# Substitutions in a minibinder against UPF0102 protein E2O71_01890

The target is the bacterial UPF0102 protein E2O71_01890.

Target sequence: MPGESSGGPPRRNLRSVGRYGEKLAESHLRRQGFRILARNLHLRHAELDLIALEGRTLCFVEVRLRSSTRFGSAAESVDRRKQRRLTRAAAEVLATRRLPGHDALRFDVVSVDASHEPPQVTLIRDAFRAN

Starting binder sequence: DIERLLRRPFSGFDPRFIERIARDFSRLTKENGVSDFEALAYLALDIQNEFAEKGEPRRARRVVRPFRRVLRELA

This is the structural model for those sequences.
């Protein structure tokens, strides 16, 4: 039953939870030496949660918020349609924005598992590399 | 005509490499229905990863800027 354990009703909306998850992801990335370049981008044909730089690698980052007790990995939930959407977003960013020096590109996923206290934050580097 | 757009950004590369990129681009856009922008971004990642897996990290790094230049010319 939704909200049964927490009392449910005074919870913030999903947008507020999403922003919280994105803040946790940013903090996690910064602690790992990433430099956040942009957040919450609304592009012509796509949305992108974060752009970050790790050394000379430009990272296009998807933040996944999980609040379910269901088993599964965040890396396993990135499907082909999502991959194509992220690739489109990356193409638009590369074509139109000023960016710091970089010589590598990568797609990363940050999983925020809200079923833990504190939430468990996991960085999955190169989430699309395995084809 | 993509081969013409590739020529200047990839001028420091073997011409056969340009032909390979053009061939792969045509396959992606013609056979898979991928947009020009998606195809170029995908190829940048795919070729970068190929060179990295082959132990050629300098070549992997060198393709990023030329692909970005082509993307900017298409924009």
């Amino acid at each position: 039953m939704p909200g049964e354990s927490s009392g449910g009703p005074p919870r913030r909306n999903l947008r507020s939870v999403g922003r919280y998850g994105e803040k946790l992801a940013e903090s996690h990335l910064r602690r790992q030496g990433f430099r956040i370049l942009a957040r919450n981008l609304h592009l012509r044909h796509a949305e992108l949660d974060l752009i970050a730089l790790e050394g000379r690698t430009l990272c296009f980052v998807e933040v996944r918020l999980r609040s379910s007790t269901r088993f599964g990995s965040a890396a396993e939930s990135v499907d082909r349609r999502k991959q194509r959407r992220l690739t489109r977003a990356a193409a638009e960013v590369l074509a139109t924005r000023r960016l710091p020096g970089h010589d590598a590109l990568r797609f990363d996923v940050v999983s925020v598992d809200a079923s833990h206290e504190p939430p468990q934050v996991t960085l999955i580097r190169d989430a699309f590399r395995a084809n | 005509d993509i081969e013409r757009l590739l020529r200047r950004p990839f001028s420091g590369f073997d011409p056969r490499f340009i032909e390979r990129i053009a061939r792969d681009f045509s396959r992606l856009t013609k056979e898979n229905g991928v947009s020009d922008f998606e195809a170029l971004a995908y190829l940048a990642l795919d070729i970068q990863n190929e060179f990295a897996e082959k132990g050629e990290p300098r070549r992997a790094r060198r393709v990023v800027r030329p692909f970005r230049r082509v993307l900017r010319e298409l924009a």

All structures and binding effects described here are computed predictions, not measurements.

Step 1. In the E38Y and L45Q variant, the binder's predicted hold on the target is much weaker. In the starting binder's third helix, Glu38 forms salt bridges with target Arg84 and Arg88, while Leu45 rests against target Leu105 and Phe107. The variant cannot be reliably placed on the target. Losing either the charge or the hydrophobic contact could be responsible, and neither substitution is kept.

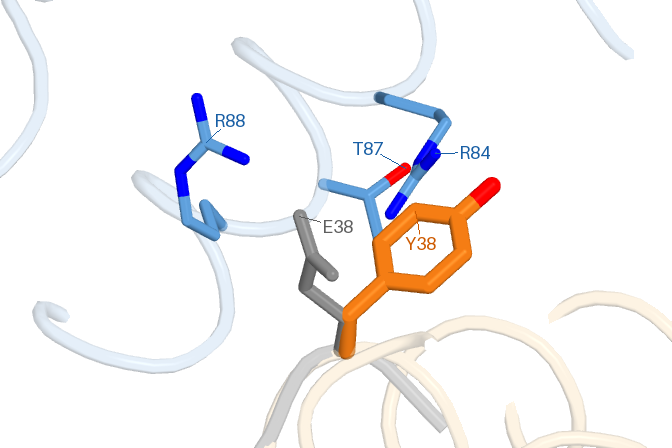
E38Y overlaid on the parent's pose near target Arg84, Thr87 and Arg88, with the old side chain gray, the new one orange and target residues blue. In every panel, a dashed line is a polar contact in that particular model; only those that persist from model to model count as bonds in the text.

Step 2. Carrying V64L, the binder is predicted to bind far worse than the parent sequence, the best design so far. Val64, in the binder's fourth helix, nestles against target Asp103 and Leu105. Leucine is also hydrophobic, yet no convincing complex emerges, which suggests that valine's particular shape suits this spot. Valine stays.

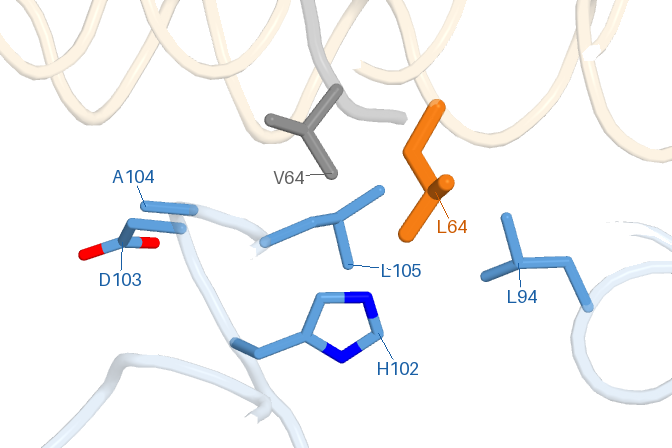
V64L beside target Leu94, His102, Asp103, Ala104 and Leu105.

Step 3. With L71F, the binder is expected to bind the target much less readily. Binder Leu71, further along the fourth helix, meets Leu94 and Ala95 on a target helix. With phenylalanine the binding position becomes uncertain, perhaps because a rigid ring fits poorly between the helices. The substitution is dropped.

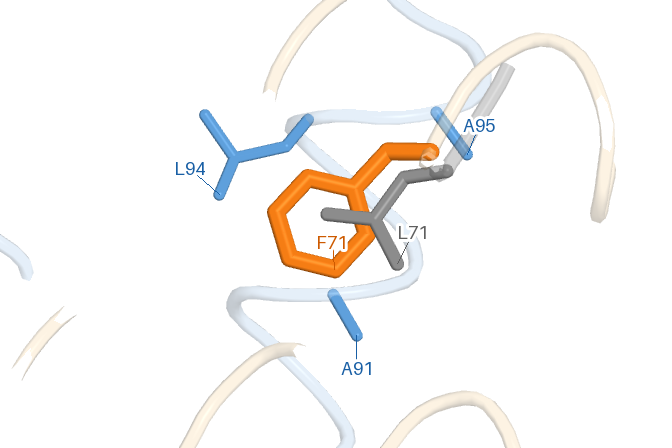
L71F overlaid on the parent's pose, with target Ala91, Leu94 and Ala95.

Step 4. Here P9A and V64Y are examined. Predicted binding is diminished, and both are discarded. Binder position 9 lies in a loop and makes no lasting target contact as either residue. Binder Tyr64 keeps valine's partners, adds target Ala104 and hydrogen bonds to target His102. Elsewhere, binder Arg68 loses target Leu99 and its bond to the target's Arg97 backbone, which binder Arg72 picks up. Binder Phe37 leaves target Ala91, and binder Ala75 reaches target Ala95. The ring may gain contacts at its neighbors' expense, though its effect cannot be separated from that of P9A.

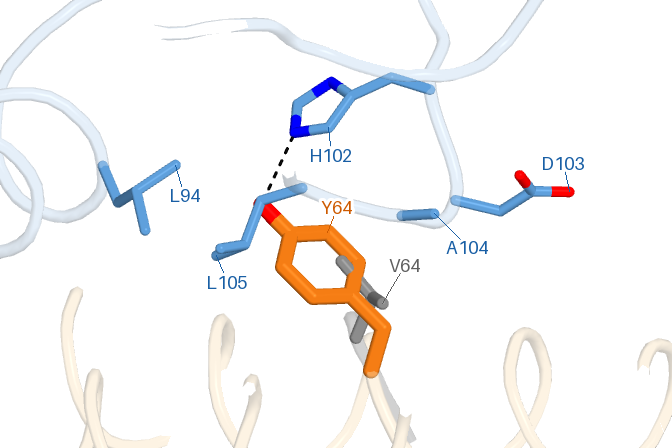
V64Y among target Leu94, His102, Asp103, Ala104 and Leu105.

Step 5. In the E53D variant, the binder's modelled hold on the target is stronger. Glu53, in the binder's third helix, only grazes target Arg129, whereas aspartate forms a salt bridge with it. The charge is unchanged, so the likely benefit is geometric: a side chain shorter by one carbon places its carboxylate where the arginine can use it. E53D joins the parent sequence.

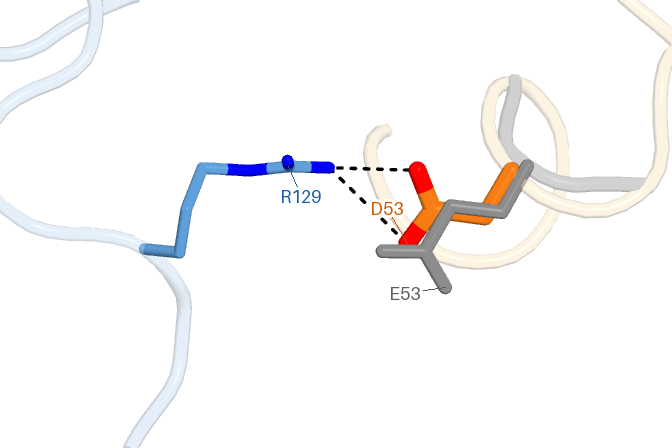
E53D next to target Arg129.

Step 6. Carrying N49S, the binder is computed to bind far worse than the parent sequence. Binder Asn49 sits one helical turn from Asp53 and leans on the same target residue, Arg129. The serine variant has no dependable bound arrangement. Both side chains are neutral and polar, so the reach and shape of the amide may be what matters. Asparagine stays.

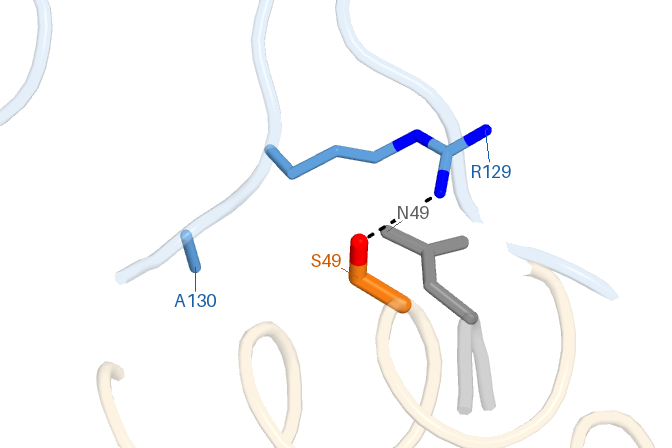
N49S with target Arg129 and Ala130.

Step 7. With R68L, the binder is predicted to bind much less readily. From the fourth helix, binder Arg68 hydrogen bonds to the backbone of target Leu94 and Arg97 and lies against target Leu94, Leu99 and His102. A leucine side chain cannot donate those bonds, which probably explains why no well-defined complex appears. Arginine is retained.

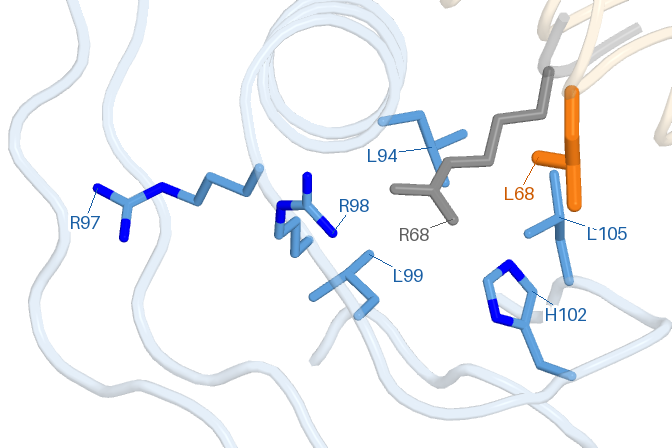
R68L among target Leu94, Arg97, Arg98, Leu99, His102 and Leu105.

Step 8. Here V34Q is examined, and it greatly diminishes modelled binding. Val34, in a binder loop, just brushes target Arg84, while glutamine finds no stable partner. Binder Glu38 loses its salt bridge to that arginine, and binder Ala41 and Gln48 lose target Ala91 and Ala104, respectively. New contacts with target Ala130 and Asn131 apparently do not compensate. Valine may help seat the neighboring helix, and it stays.

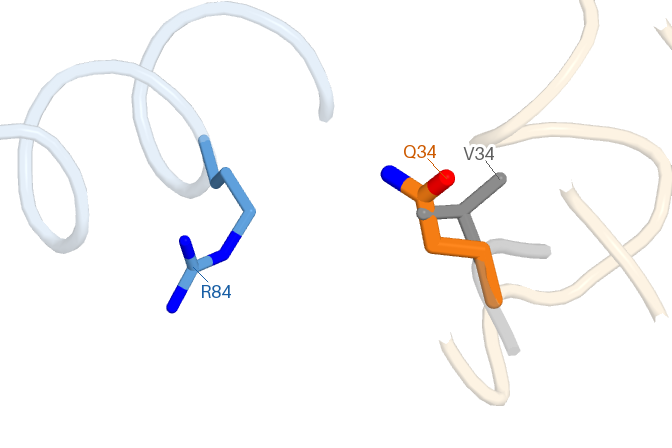
V34Q near target Arg84.

Step 9. In the E38D variant, the binder's predicted hold is much weaker. Binder Glu38 pairs with both Arg84 and Arg88 of the target, but aspartate pairs only with Arg88. Packing also shifts: binder Ala41, Val64 and Arg68 give up contacts as others form with target Glu92, Ala130 and Asn131. Negative charge seems insufficient here without glutamate's length, and E38D is dropped.

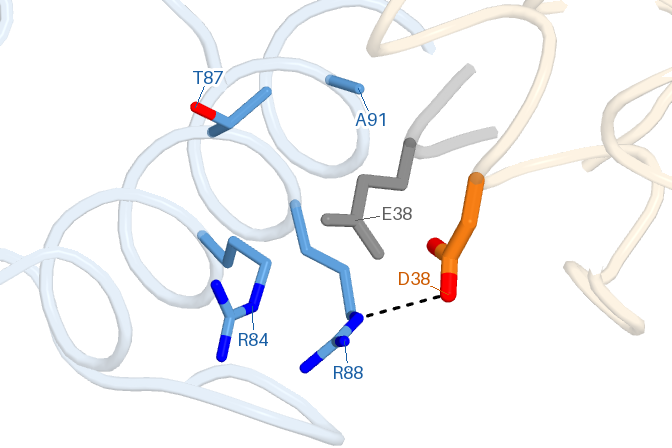
E38D with target Arg84, Thr87, Arg88 and Ala91.

Step 10. Carrying E38Y alone, the binder is expected to bind far worse than the parent sequence. Neutral tyrosine cannot reproduce glutamate's salt bridges to target Arg84 and Arg88, and the variant finds no clear placement. This substitution is therefore damaging in the predictions even without L45Q, its companion in step 1. Glutamate stays.

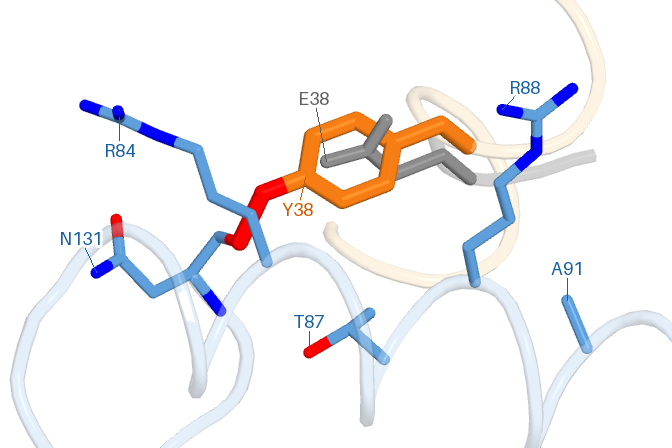
E38Y with target Arg84, Thr87, Arg88, Ala91 and Asn131.

Step 11. With R72W, the modelled binder engages the target much less readily. In the parent, fourth-helix Arg72 touches target Ala95 and hydrogen bonds to the backbone of target Arg97. Tryptophan leaves the complex poorly defined and is rejected. A flexible polar side chain may follow this edge of the target better than a bulky ring can.

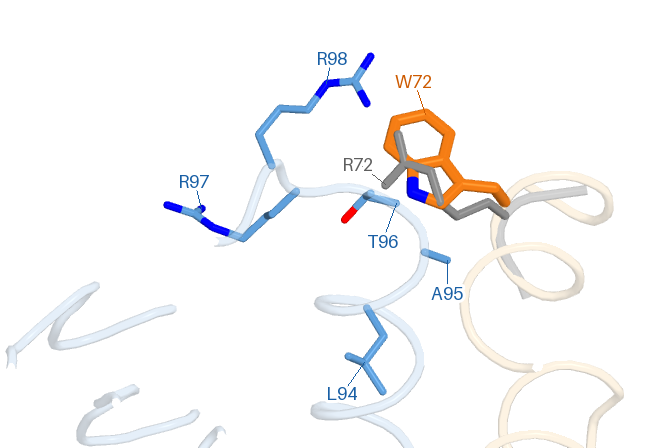
R72W alongside the target stretch from Leu94 to Arg98.

Step 12. Here D46F is examined. Predicted binding is sharply diminished, and the parent sequence stands. Binder Asp46, in the third helix, has no persistent target contact, yet the phenylalanine variant cannot be positioned with any certainty. The contacts do not explain this result.

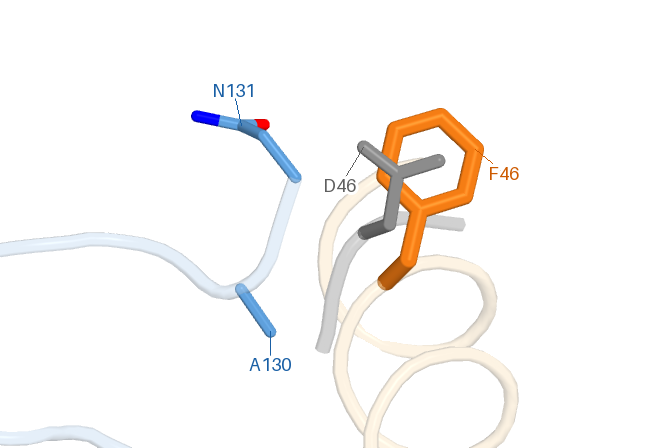
D46F near target Ala130 and Asn131.

Step 13. In the Q48R variant, the binder's computed hold is much weaker. Gln48, in the binder's third helix, lies against Ala104 and Leu105 on a target strand and hydrogen bonds to the latter's backbone. Arginine yields no trustworthy complex and is not kept. Backbone groups have little freedom to move, so this bond may need a partner with glutamine's length and geometry.

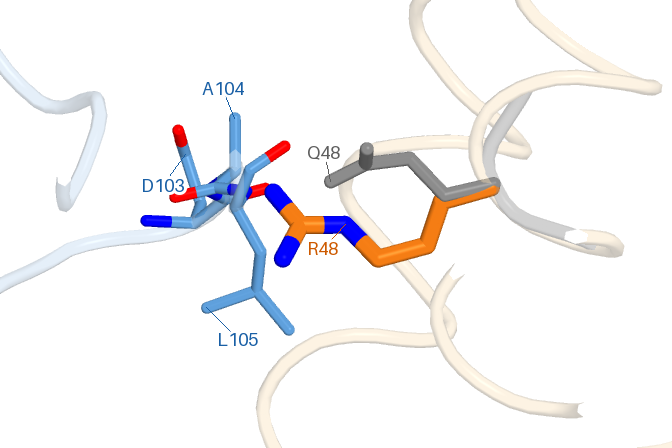
Q48R overlaid on the parent's pose, with target Asp103, Ala104 and Leu105.

Step 14. Carrying N49E, the binder is predicted to bind far worse than the parent sequence. Glutamate preserves asparagine's contact with target Arg129 and even adds a salt bridge, but it also brings negative charge close to target Asp126. That repulsion plausibly outweighs the gain, especially as binder Asp53 already pairs with the arginine. N49E is discarded.

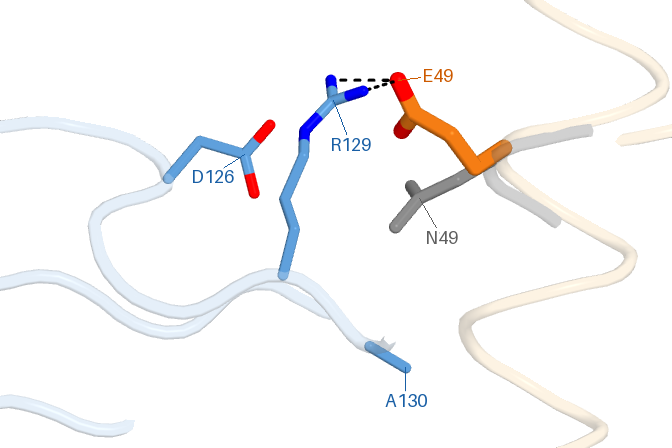
N49E with target Asp126, Arg129 and Ala130.

Step 15. With A52R, the binder is expected to bind the target more readily. Ala52, in the binder's third helix, makes no consistent target contact, but arginine reaches target Asp126 and forms a salt bridge. Binder Arg72 also gains a hydrogen bond to the backbone of target Ala95. The new positive charge sits near target Arg129, apparently at a tolerable cost. A52R joins E53D in the parent sequence.

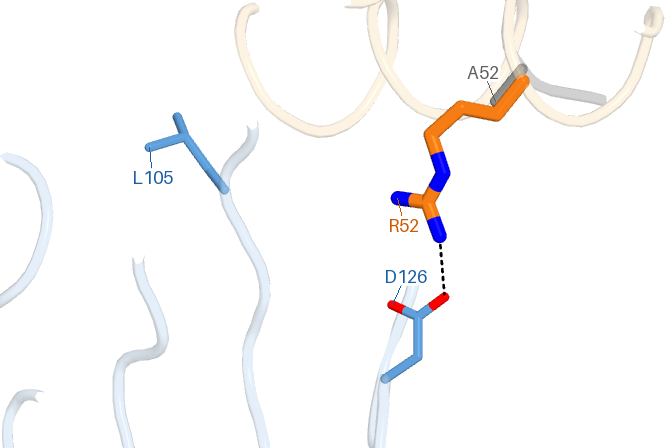
A52R with target Leu105 and Asp126.

Step 16. Here Q48N is examined, and it greatly diminishes predicted binding. Asparagine keeps glutamine's contacts with target Ala104 and Leu105, including the backbone hydrogen bond. However, binder Ala41, Val64 and Arg68 lose target Ala91, Asp103 and His102, respectively, and binder Arg61 approaches the like-charged target Arg56. Despite some new packing elsewhere, the shorter amide may keep its bond only by drawing the binder into a poorer fit. Glutamine stays.

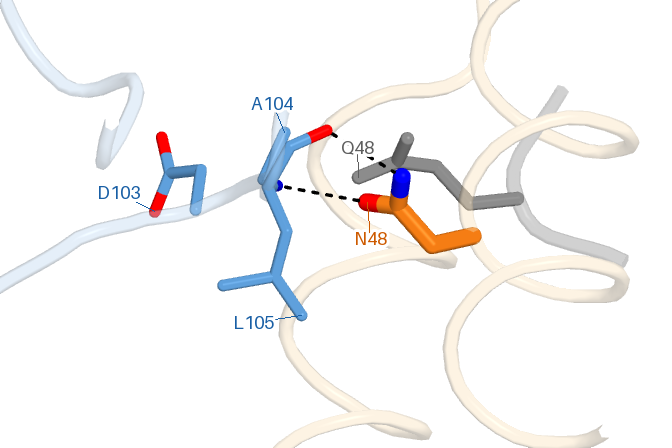
Q48N beside target Asp103, Ala104 and Leu105.

Step 17. In the Y42F and L45I variant, the binder's predicted hold is stronger. Both positions are in its third helix. Binder Tyr42 rests on target Ala130, whereas phenylalanine, lacking the hydroxyl, only skims target Thr87. Binder Ile45 meets target Leu105 and Phe107 just as leucine does, and binder Arg72 loses its bond to the target's Ala95 backbone. These contacts offer no clear explanation, and neither substitution can be credited alone. Both enter the parent sequence.

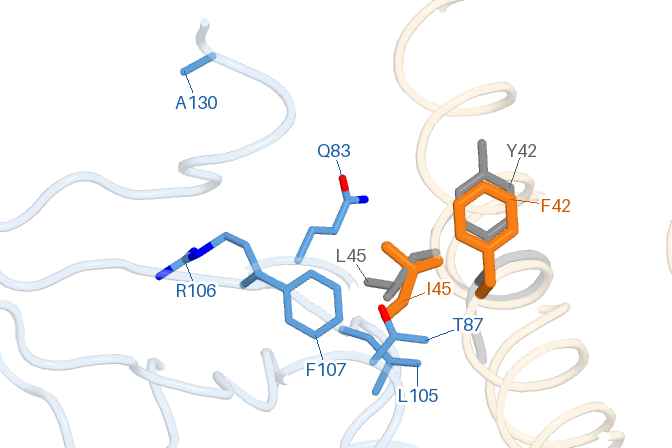
Y42F and L45I with target Gln83, Thr87, Leu105, Arg106, Phe107 and Ala130.

Step 18. Carrying E38Q and R72H, the binder is computed to bind far worse than the parent sequence. Glutamine matches binder Glu38 in length but lacks the charge for its salt bridge to target Arg84. Histidine shortens the binder side chain that touches target Ala95. No reliable complex results, and both are dropped. The lost charge fits earlier results at position 38, though R72H may also contribute.

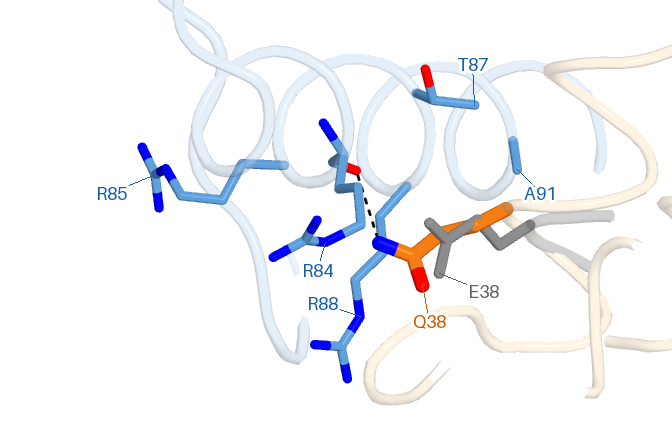
E38Q with target Arg84, Arg85, Thr87, Arg88 and Ala91.

Step 19. With R52K and L71F, the binder is predicted to bind much less readily. In the parent, Arg52 pairs with target Asp126, and Leu71 sits against target Leu94 and Ala95. The variant's placement is unresolved. L71F alone has a similar effect in step 3 and could account for this one, so little can be concluded about lysine. Neither is kept.

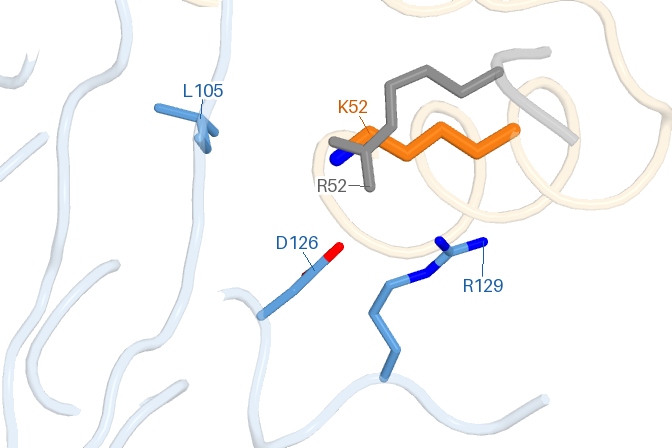
R52K with target Leu105, Asp126 and Arg129.

The best design overall comes from step 17. It carries Y42F, L45I, A52R and E53D, and is predicted to bind far better than the starting binder.

Final binder sequence: DIERLLRRPFSGFDPRFIERIARDFSRLTKENGVSDFEALAFLAIDIQNEFRDKGEPRRARRVVRPFRRVLRELA

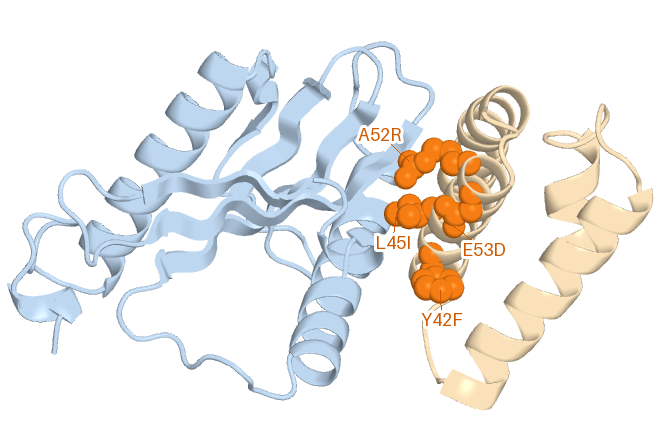
The final complex, with the target pale blue, the binder pale orange and side chains that differ from the start shown as orange spheres.

Against this target, the predictions favor well-placed charges along the binder's third helix: glutamate at 38 for target Arg84, arginine at 52 for target Asp126, and aspartate at 53 for target Arg129. Between them they favor neutral amides, with glutamine at 48 bonding to the target's Leu105 backbone and asparagine at 49 beside target Arg129. Target Leu105 and Phe107 appear to want a hydrophobic residue at binder position 45, where isoleucine does best in combination with phenylalanine at 42.

On the binder's fourth helix, the predictions favor Val64 against target Asp103 and Leu105, Leu71 against target Leu94 and Ala95, Arg68 for backbone hydrogen bonds, and Arg72 beside target Ala95. They also favor keeping Val34 in the binder's loop. They argue against the aromatic replacements tried at binder positions 38, 46, 71 and 72, against an acid near target Asp126, and against assuming that a conservative substitution is safe, since a single carbon more or less at 38, 48 or 64 brings a large loss in predicted binding.